# Changing a nanobody against dihydrolipoamide acyltransferase

Our target is dihydrolipoamide acyltransferase from an Acidimicrobiaceae bacterium, or possibly just one domain of it.

Here is the target sequence: MTYEVIMPKTGMYEGSVTLTEWLVEDGGEVVAGEPLFVMESDKVEMEIEAEFSGRVHQEAEPGLEAPIGTRIGVIVETP

The site is a patch of strands and loops, with nonpolar Val74 and Val76, polar Thr2 and His57, and acidic Asp26, Glu59 and Glu61. Our binder is a nanobody, numbered sequentially along its chain.

Here is its starting sequence: EVQLVESGGGLVQAGGSLRLSCVASGITISNLLMAWYRQPPGNERDWVATIFRSRISYADSVKGRFTVSRDNAKNTLYLQMNSLEPEDTATYYCWDILADIWGQGTLVTVSS

Folding the sequences together gives this model.
Amino acid sequence: MTYEVIMPKTGMYEGSVTLTEWLVEDGGEVVAGEPLFVMESDKVEMEIEAEFSGRVHQEAEPGLEAPIGTRIGVIVETP
Amino acid sequence: EVQLVESGGGLVQAGGSLRLSCVASGITISNLLMAWYRQPPGNERDWVATIFRSRISYADSVKGRFTVSRDNAKNTLYLQMNSLEPEDTATYYCWDILADIWGQGTLVTVSS
């Protein structure tokens, strides 16, 4: 199973968000509920947790400013 | 119809080198999230490497020995395998991750 990693909406704010840091290396594994990345939304940095366990493949570099909902990577569930 | 076709596998002695190719048709691979996986005999498919645009990542077991590259003019993904070990024996697959399309695989056998 392959799951998209997006920069989520986190309240009423609907502007652009910035990916500030990946907390799991590209090609690294993550367990659901663990911190996956940090984003800045409306001047507030927040940790976003992985929704699924698997291998993380990054598609964006830290510093990316993009709309809410932008895909920044995927998680590939290992069998 | 989208197809991925791997080639370049064969029998090689430990310490040797091979280059695998994955030729894509029906889709342009230049910006796709693609991967190499391998399936050792009697085991599950294991991650080898992933490429997205200029970003490339490798499994620890192959770092420094394997190199992924892409030739956009030939719509082909490559896996250069150096310093091969018997543990590298497997059927190698390329994968279009988001489309969930696999190639048929190419067998690499590394003899001691």
């Amino acid at each position: 199973m392959t799951y998209e990693v997006i920069m989520p909406k986190t309240g009423m704010y609907e502007g652009s968000v910035t990916l500030t840091e990946w907390l799991v290396e590209d090609g690294g594994e993550v367990v659901a509920g663990e911190p996956l990345f940090v984003m800045e939304s409306d001047k507030v940095e927040m940790e976003i947790e992985a929704e699924f366990s698997g291998r993380v493949h990054q598609e964006a570099e830290p510093g990316l400013e993009a709309p809410i909902g932008t895909r920044i990577g995927v998680i590939v569930e290992t069998p | 119809e989208v197809q991925l076709v791997e080639s370049g596998g064969g029998l090689v002695q430990a310490g040797g080198s091979l280059r695998l190719s994955c030729v894509a048709s029906g889709i342009t691979i230049s910006n796709l999230l693609m991967a190499w996986y391998r399936q050792p005999p009697g085991n599950e498919r294991d991650w080898v490497a992933t490429i997205f645009r200029s970003r490339i990542s490798y499994a620890d077991s192959v770092k420094g020995r394997f190199t992924v590259s892409r030739d956009n003019a030939k719509n082909t993904l490559y896996l250069q395998m150096n310093s091969l070990e018997p543990e590298d024996t497997a059927t190698y697959y390329c994968w279009d991750i988001l489309a969930d399309i696999w190639g048929q695989g190419t067998l690499v056998t590394v003899s001691s």

Every structure and binding effect we discuss is a prediction, not a measurement, and may be mistaken. At each step we change the parent sequence, meaning the best design so far, and compare the variant with it.

## Step 1: I97V + L98P

We begin in the binder's CDR3, where Ile97 rests against the target's Thr2, and Leu98 grazes Thr2, Glu59, Arg71 and Val74. Making them valine and proline is predicted to weaken binding greatly, and no reliable complex emerges. Proline may restrict the loop's backbone, but we can't separate the two changes. The parent stays.

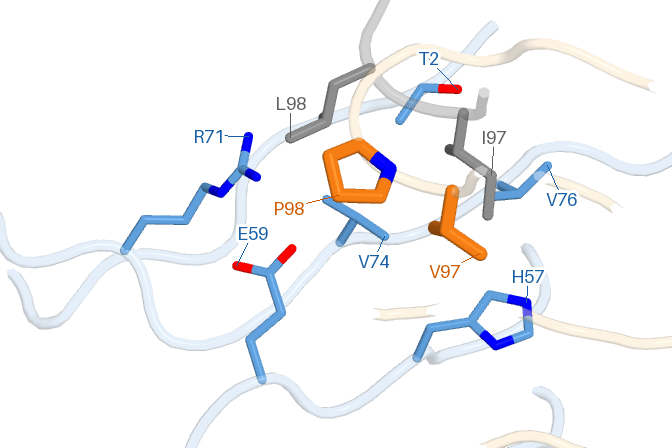
I97V + L98P near the target's Thr2, Arg71 and Val74, with old side chains gray, new ones orange and target residues blue. Throughout, dashed lines are the polar contacts of just the one model drawn; the discussion ignores those that don't recur across predictions.

## Step 2: T50Y

The binder's Thr50, in CDR2, lies against the target's His57 and hydrogen-bonds to it. With tyrosine here, the nanobody is predicted to bind far worse, and its placement becomes uncertain. Tyrosine also has a hydroxyl, but at the end of a large ring, which probably can't fit where threonine does. We keep threonine.

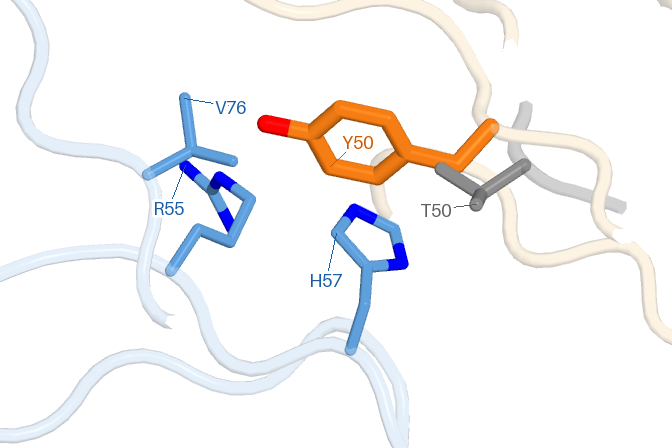
T50Y with the target's Arg55, His57 and Val76.

## Step 3: F52H + S57Y

Also in CDR2, Phe52 leans on the target's Glu59, while Ser57 touches and hydrogen-bonds to the target's Asp26. Histidine and tyrosine in their places are predicted to diminish binding sharply, leaving no trustworthy pose. Tyrosine may be too long to reproduce serine's bond, though histidine could share the blame. We drop both.

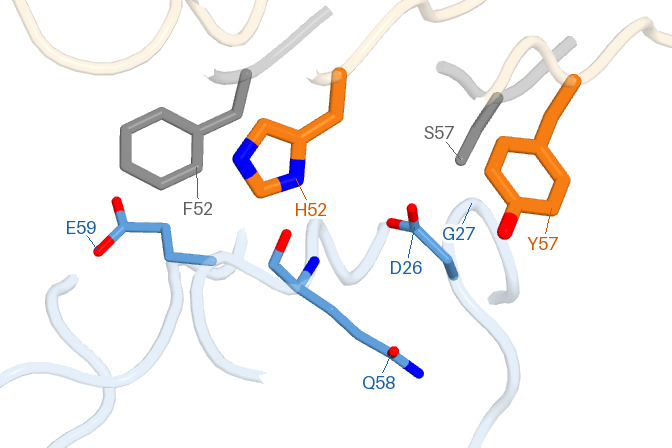
F52H + S57Y with the target's Asp26, Gly27, Gln58 and Glu59.

## Step 4: L33E

Now to CDR1, where the binder's Leu33 sits against the target's Val74. Glutamate here is predicted to be very harmful, and the model can't settle on a complex. A charge is probably a poor replacement for leucine beside a valine, especially with the target's acidic Glu59 nearby. Leucine stays.

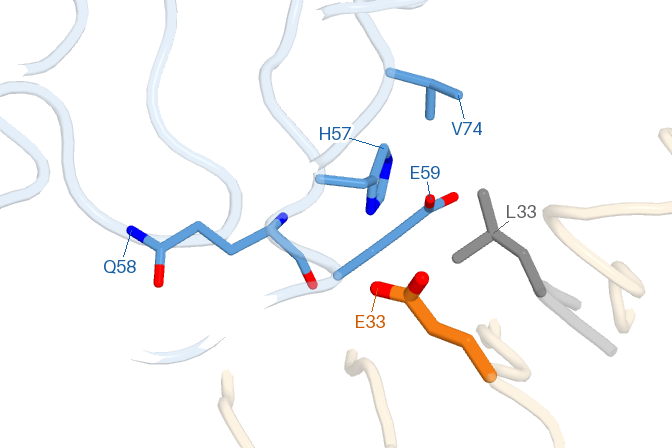
L33E with the target's His57, Glu59 and Val74.

## Step 5: L33R

What about the opposite charge in place of that leucine, the one touching the target's Val74? Arginine is predicted to weaken binding severely, again with no dependable pose. The sign of the charge therefore seems not to be the whole problem, and leucine's shape and nonpolar surface may be what counts. The parent is unchanged.

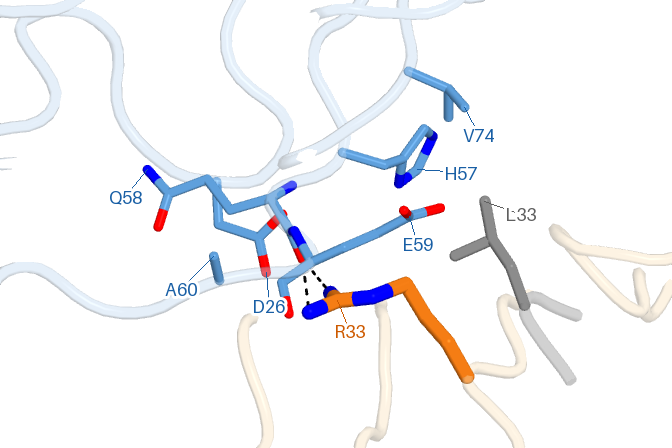
L33R with the target's Asp26, His57, Glu59 and Val74.

## Step 6: F52W + R55Y

Back in CDR2, Phe52 touches the target's Glu59. The binder's Arg55 forms salt bridges with the target's Asp26 and Glu61 and a hydrogen bond with Gln58. The tryptophan and tyrosine variant is predicted to bind much worse, and can't be placed with confidence. Removing a positive charge from this acidic patch is a plausible cause, as is the added bulk at 52. Neither change is kept.

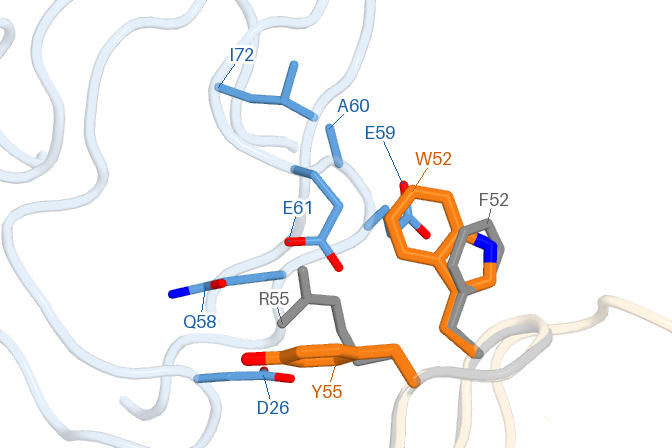
F52W + R55Y, laid onto the parent's pose, with the target's Asp26, Gln58, Glu59 and Glu61.

## Step 7: F52S + R55K

We return to the same pair, Phe52 against the target's Glu59 and the binder's Arg55 bridging Asp26 and Glu61, now with serine and lysine. This is predicted to be harmless, with binding about the same.

Serine still touches Glu59, and lysine preserves the salt bridges and the bond to Gln58. The binder's Tyr37 gains a hydrogen bond to the target's His57, and its Ser54 gains one to the Glu59 backbone. This suggests that positive charge at 55 matters more than a ring at 52. With no clear gain, we keep the parent.

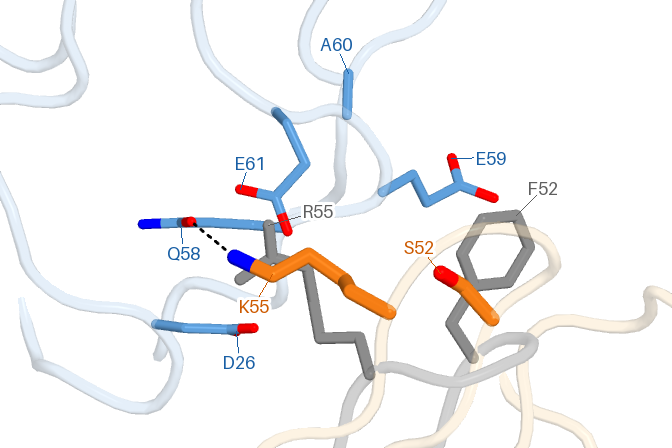
F52S + R55K with the target's Asp26, Gln58, Glu59 and Glu61.

## Step 8: L33Y

Next, tyrosine replaces the binder's Leu33 and its contact with the target's Val74. The change is predicted to diminish binding heavily, and no credible arrangement is found. Tyrosine is uncharged, so avoiding charge isn't enough: its rigid ring may be too big for the space. We stay with leucine.

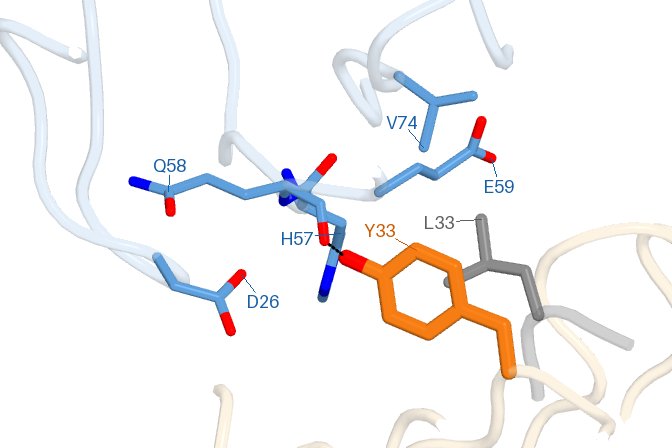
L33Y with the target's His57, Glu59 and Val74.

## Step 9: I97A

Here CDR3's Ile97, which rests on the target's Thr2, is cut back to alanine. This is predicted to strengthen binding greatly.

The backbone of Ala97 now hydrogen-bonds to the target's Arg71. In the binder's framework, Tyr37 meets the target's His57 and hydrogen-bonds to it, and Glu44 reaches the target's Pro79. Meanwhile, the binder's Leu33 leaves Val74 and its Arg55 loses the bond to Gln58. A smaller side chain seems to let the whole nanobody settle differently. This becomes the parent sequence.

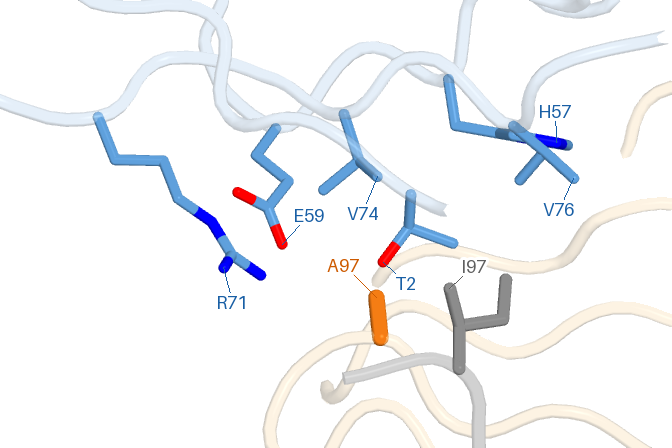
I97A with the target's Thr2, Arg71 and Val74.

## Step 10: D100E

Further along CDR3, Asp100 touches the target's Thr2 and hydrogen-bonds to it. Lengthening it to glutamate is predicted to weaken binding. Glu100 still touches Thr2, but the hydrogen bond is gone, as is the contact between the binder's Trp95 and Thr2. New framework contacts with the target's Thr78 don't appear to compensate. With the charge unchanged, reach is the likely issue, and we keep aspartate.

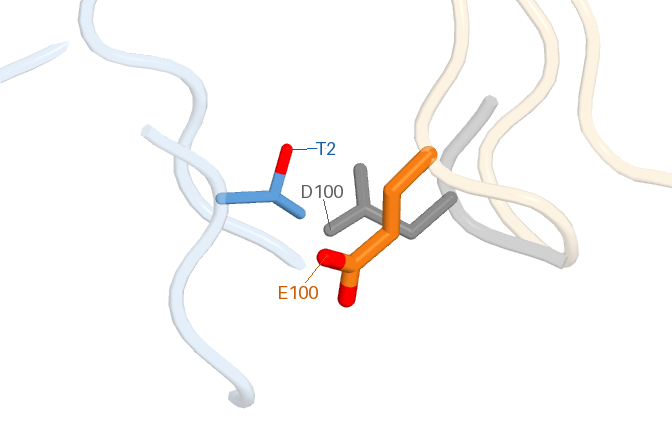
D100E with the target's Thr2.

## Step 11: W95Q

The binder's Trp95, in CDR3, spreads across the target's Thr2, His57, Val74 and Val76. With glutamine there, the design is predicted to bind far worse, and has no convincing pose. A smaller, polar side chain presumably can't cover those valines as the broad ring does. Tryptophan stays.

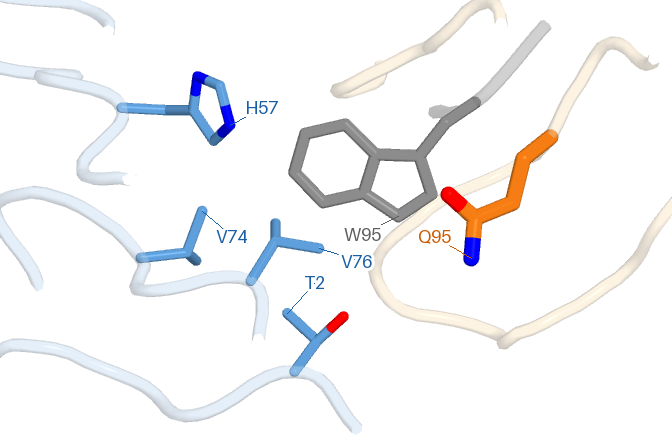
W95Q with the target's Thr2, His57, Val74 and Val76.

## Step 12: D100V

Now valine replaces the binder's Asp100, the hydrogen-bond partner of the target's Thr2. The swap is predicted to be harmful. Valine touches Thr2, but its side chain can't hydrogen-bond, and the binder's Trp95 again loses Thr2. Together with glutamate, this suggests that the position needs a polar group at just the right distance. We keep the parent.

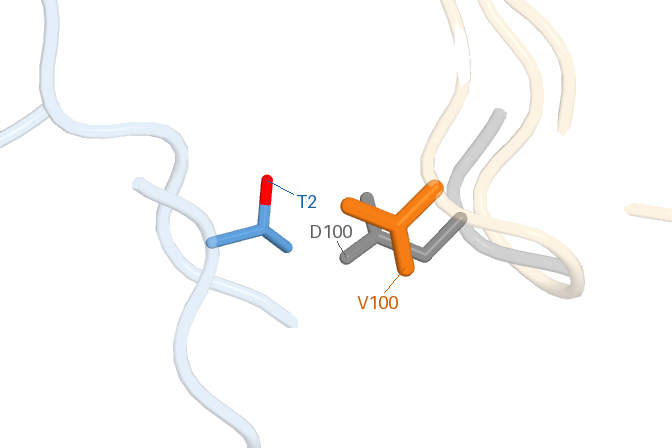
D100V with the target's Thr2.

## Step 13: L98D

In the current parent, CDR3's Leu98 only brushes the target's Arg71. Aspartate here is predicted to boost binding.

Asp98 forms a salt bridge with Arg71, which apparently outweighs having the target's negative Glu59 close by. The binder's Arg55 gives up Asp26 but hydrogen-bonds to the Glu59 backbone, and its Asp100 adds a bond to the Thr2 backbone. A marginal nonpolar contact has become a charge pair, and we carry Asp98 forward alongside Ala97.

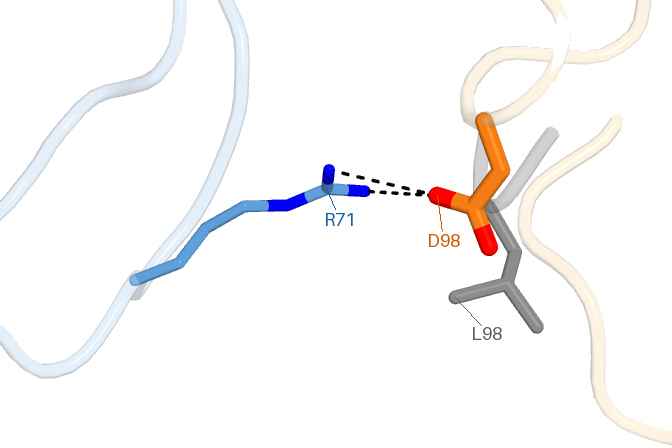
L98D with the target's Arg71.

## Step 14: A97I + A99S

The binder's Ala97 lightly touches the target's Thr2, Arg71 and Val74, while Ala99 has no lasting contact. Restoring isoleucine at 97 and putting serine at 99 is predicted to diminish binding greatly.

Ile97 merely skims the target, and Ser99 makes no steady contact. The binder's Arg55 regains its salt bridge with Asp26, but its Tyr37 loses His57 and its Leu33 loses Glu59. Given step 9, bulk at 97 is the likelier cause, although serine isn't tested alone. Both alanines stay.

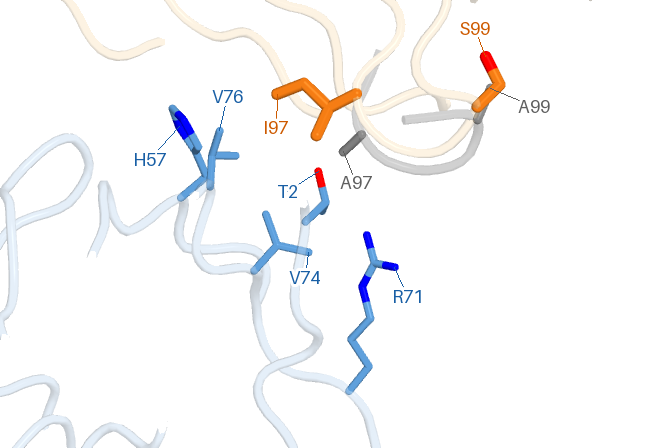
A97I + A99S with the target's Thr2, His57, Arg71 and Val74.

## Step 15: F52P + D98Y

The binder's Phe52 lies on the target's Glu59, and its Asp98 pairs with Arg71. Proline and tyrosine in these positions are predicted to be very harmful. Pro52 has no steady hold on the target, Tyr98 only grazes Arg71, and the binder's Trp47 loses His57. The missing salt bridge probably hurts, and proline may also distort CDR2. We take neither forward.

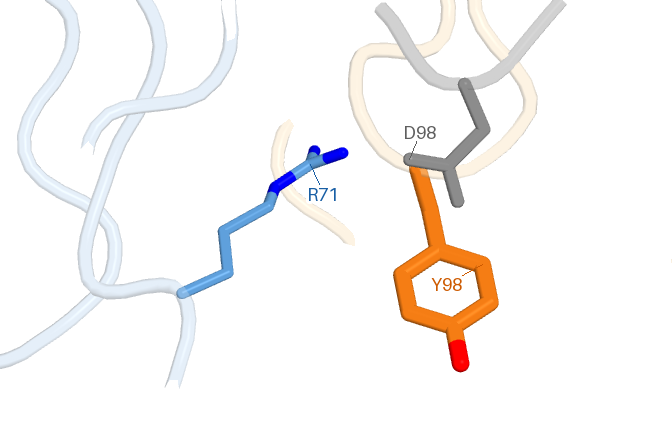
D98Y with the target's Arg71.

## Step 16: L32H + I56P

Neither Leu32 in CDR1 nor Ile56 in CDR2 makes steady contact with the target. With histidine and proline there, the nanobody is predicted to bind better.

The new residues make no steady contact either. Elsewhere, the binder's Trp47 reaches the target's Asp26, its Trp95 hydrogen-bonds to Thr2, and its Thr50 sits less snugly on His57. These contacts don't really explain the gain. Loop shape may be involved, but we can't credit either change alone. Both join the parent sequence.

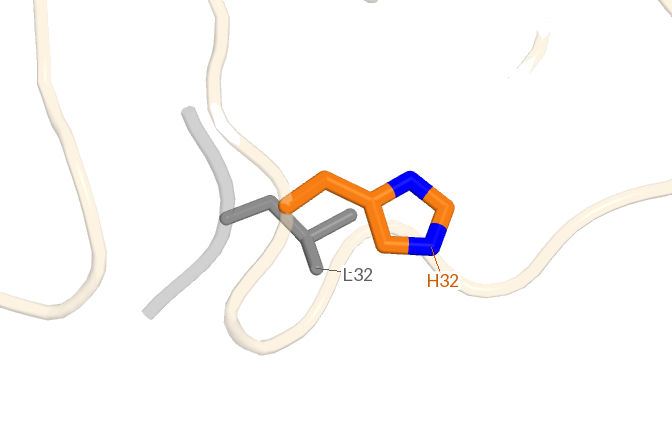
L32H, with no target residue close enough to be drawn.

## Step 17: L33W

In this parent, the binder's Leu33 rests against the target's His57 and Glu59. Tryptophan is predicted to weaken binding drastically, with no reliable pose. As with tyrosine, the ring is probably too large, so simply adding nonpolar surface doesn't seem to help. We retain leucine.

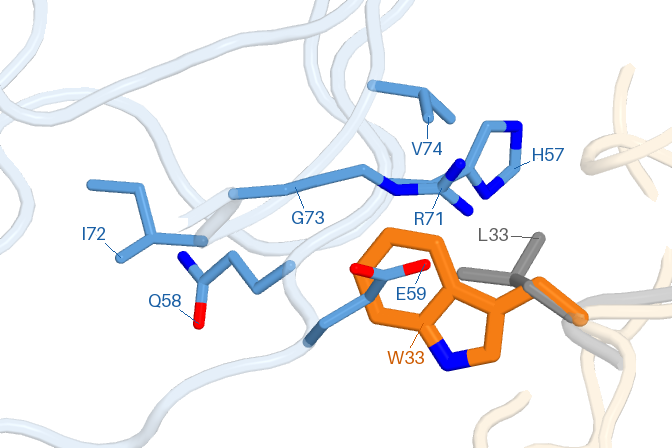
L33W, laid onto the parent's pose, with the target's His57, Glu59, Arg71 and Val74.

## Step 18: L33S + D100F

The binder's Leu33 contacts the target's His57 and Glu59, while its Asp100 touches Met1 and hydrogen-bonds to Thr2, including its backbone. The serine and phenylalanine variant is predicted to bind far worse, and its position on the target is unresolved. Serine may leave a gap, and phenylalanine can't make aspartate's side-chain bonds, so either could be responsible. The parent stands.

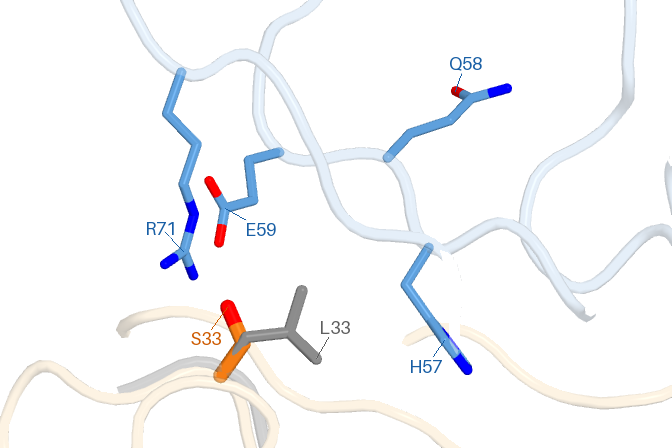
L33S, laid onto the parent's pose, with the target's His57, Gln58, Glu59 and Arg71.

## The resulting design

The best design comes from step 16 and carries L32H + I56P + I97A + L98D. It is predicted to bind far better than the starting nanobody, with a confidently modelled interface.

Here is its sequence: EVQLVESGGGLVQAGGSLRLSCVASGITISNHLMAWYRQPPGNERDWVATIFRSRPSYADSVKGRFTVSRDNAKNTLYLQMNSLEPEDTATYYCWDADADIWGQGTLVTVSS

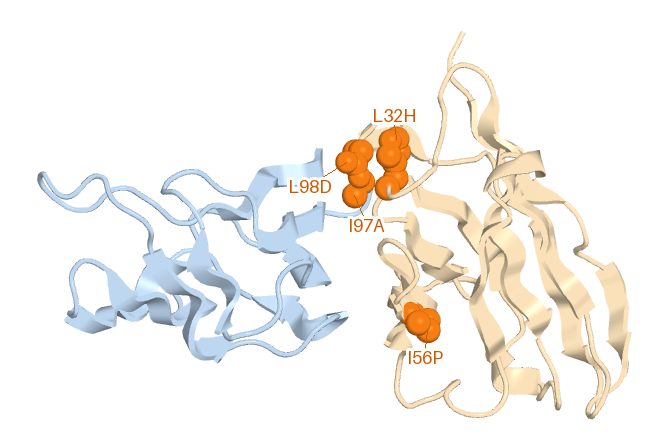
The whole final complex, with the target pale blue, the binder pale orange, and side chains that differ from the start as orange spheres.

## What this target wants

At the centre, the predictions favor a broad aromatic residue, the binder's Trp95, over the target's Thr2, His57, Val74 and Val76. Around the target's His57, they favor a medium-sized nonpolar leucine at binder position 33 and a small hydrogen-bonding threonine at 50. The framework's Tyr37 and Trp47 also meet His57, while its Arg45 and Trp102 rest on the target's Thr78 and Pro79, though none of these is varied here.

Around that centre, they favor well-placed polar groups on the binder: aspartate at 98 for the target's Arg71, aspartate at 100 for Thr2, and probably a positive residue at 55 for Glu61 and a serine at 57 for Asp26. Position 97 does best small, position 52 tolerates serine when 55 is lysine, and His32 and Pro56 are favored only as a pair.

What the predictions warn against is charge or large rings at binder position 33, a bulky ring at 50, extra bulk at 97, trading Trp95 for a smaller polar residue, and any change at 100 that gives up the hydrogen bond to the target's Thr2.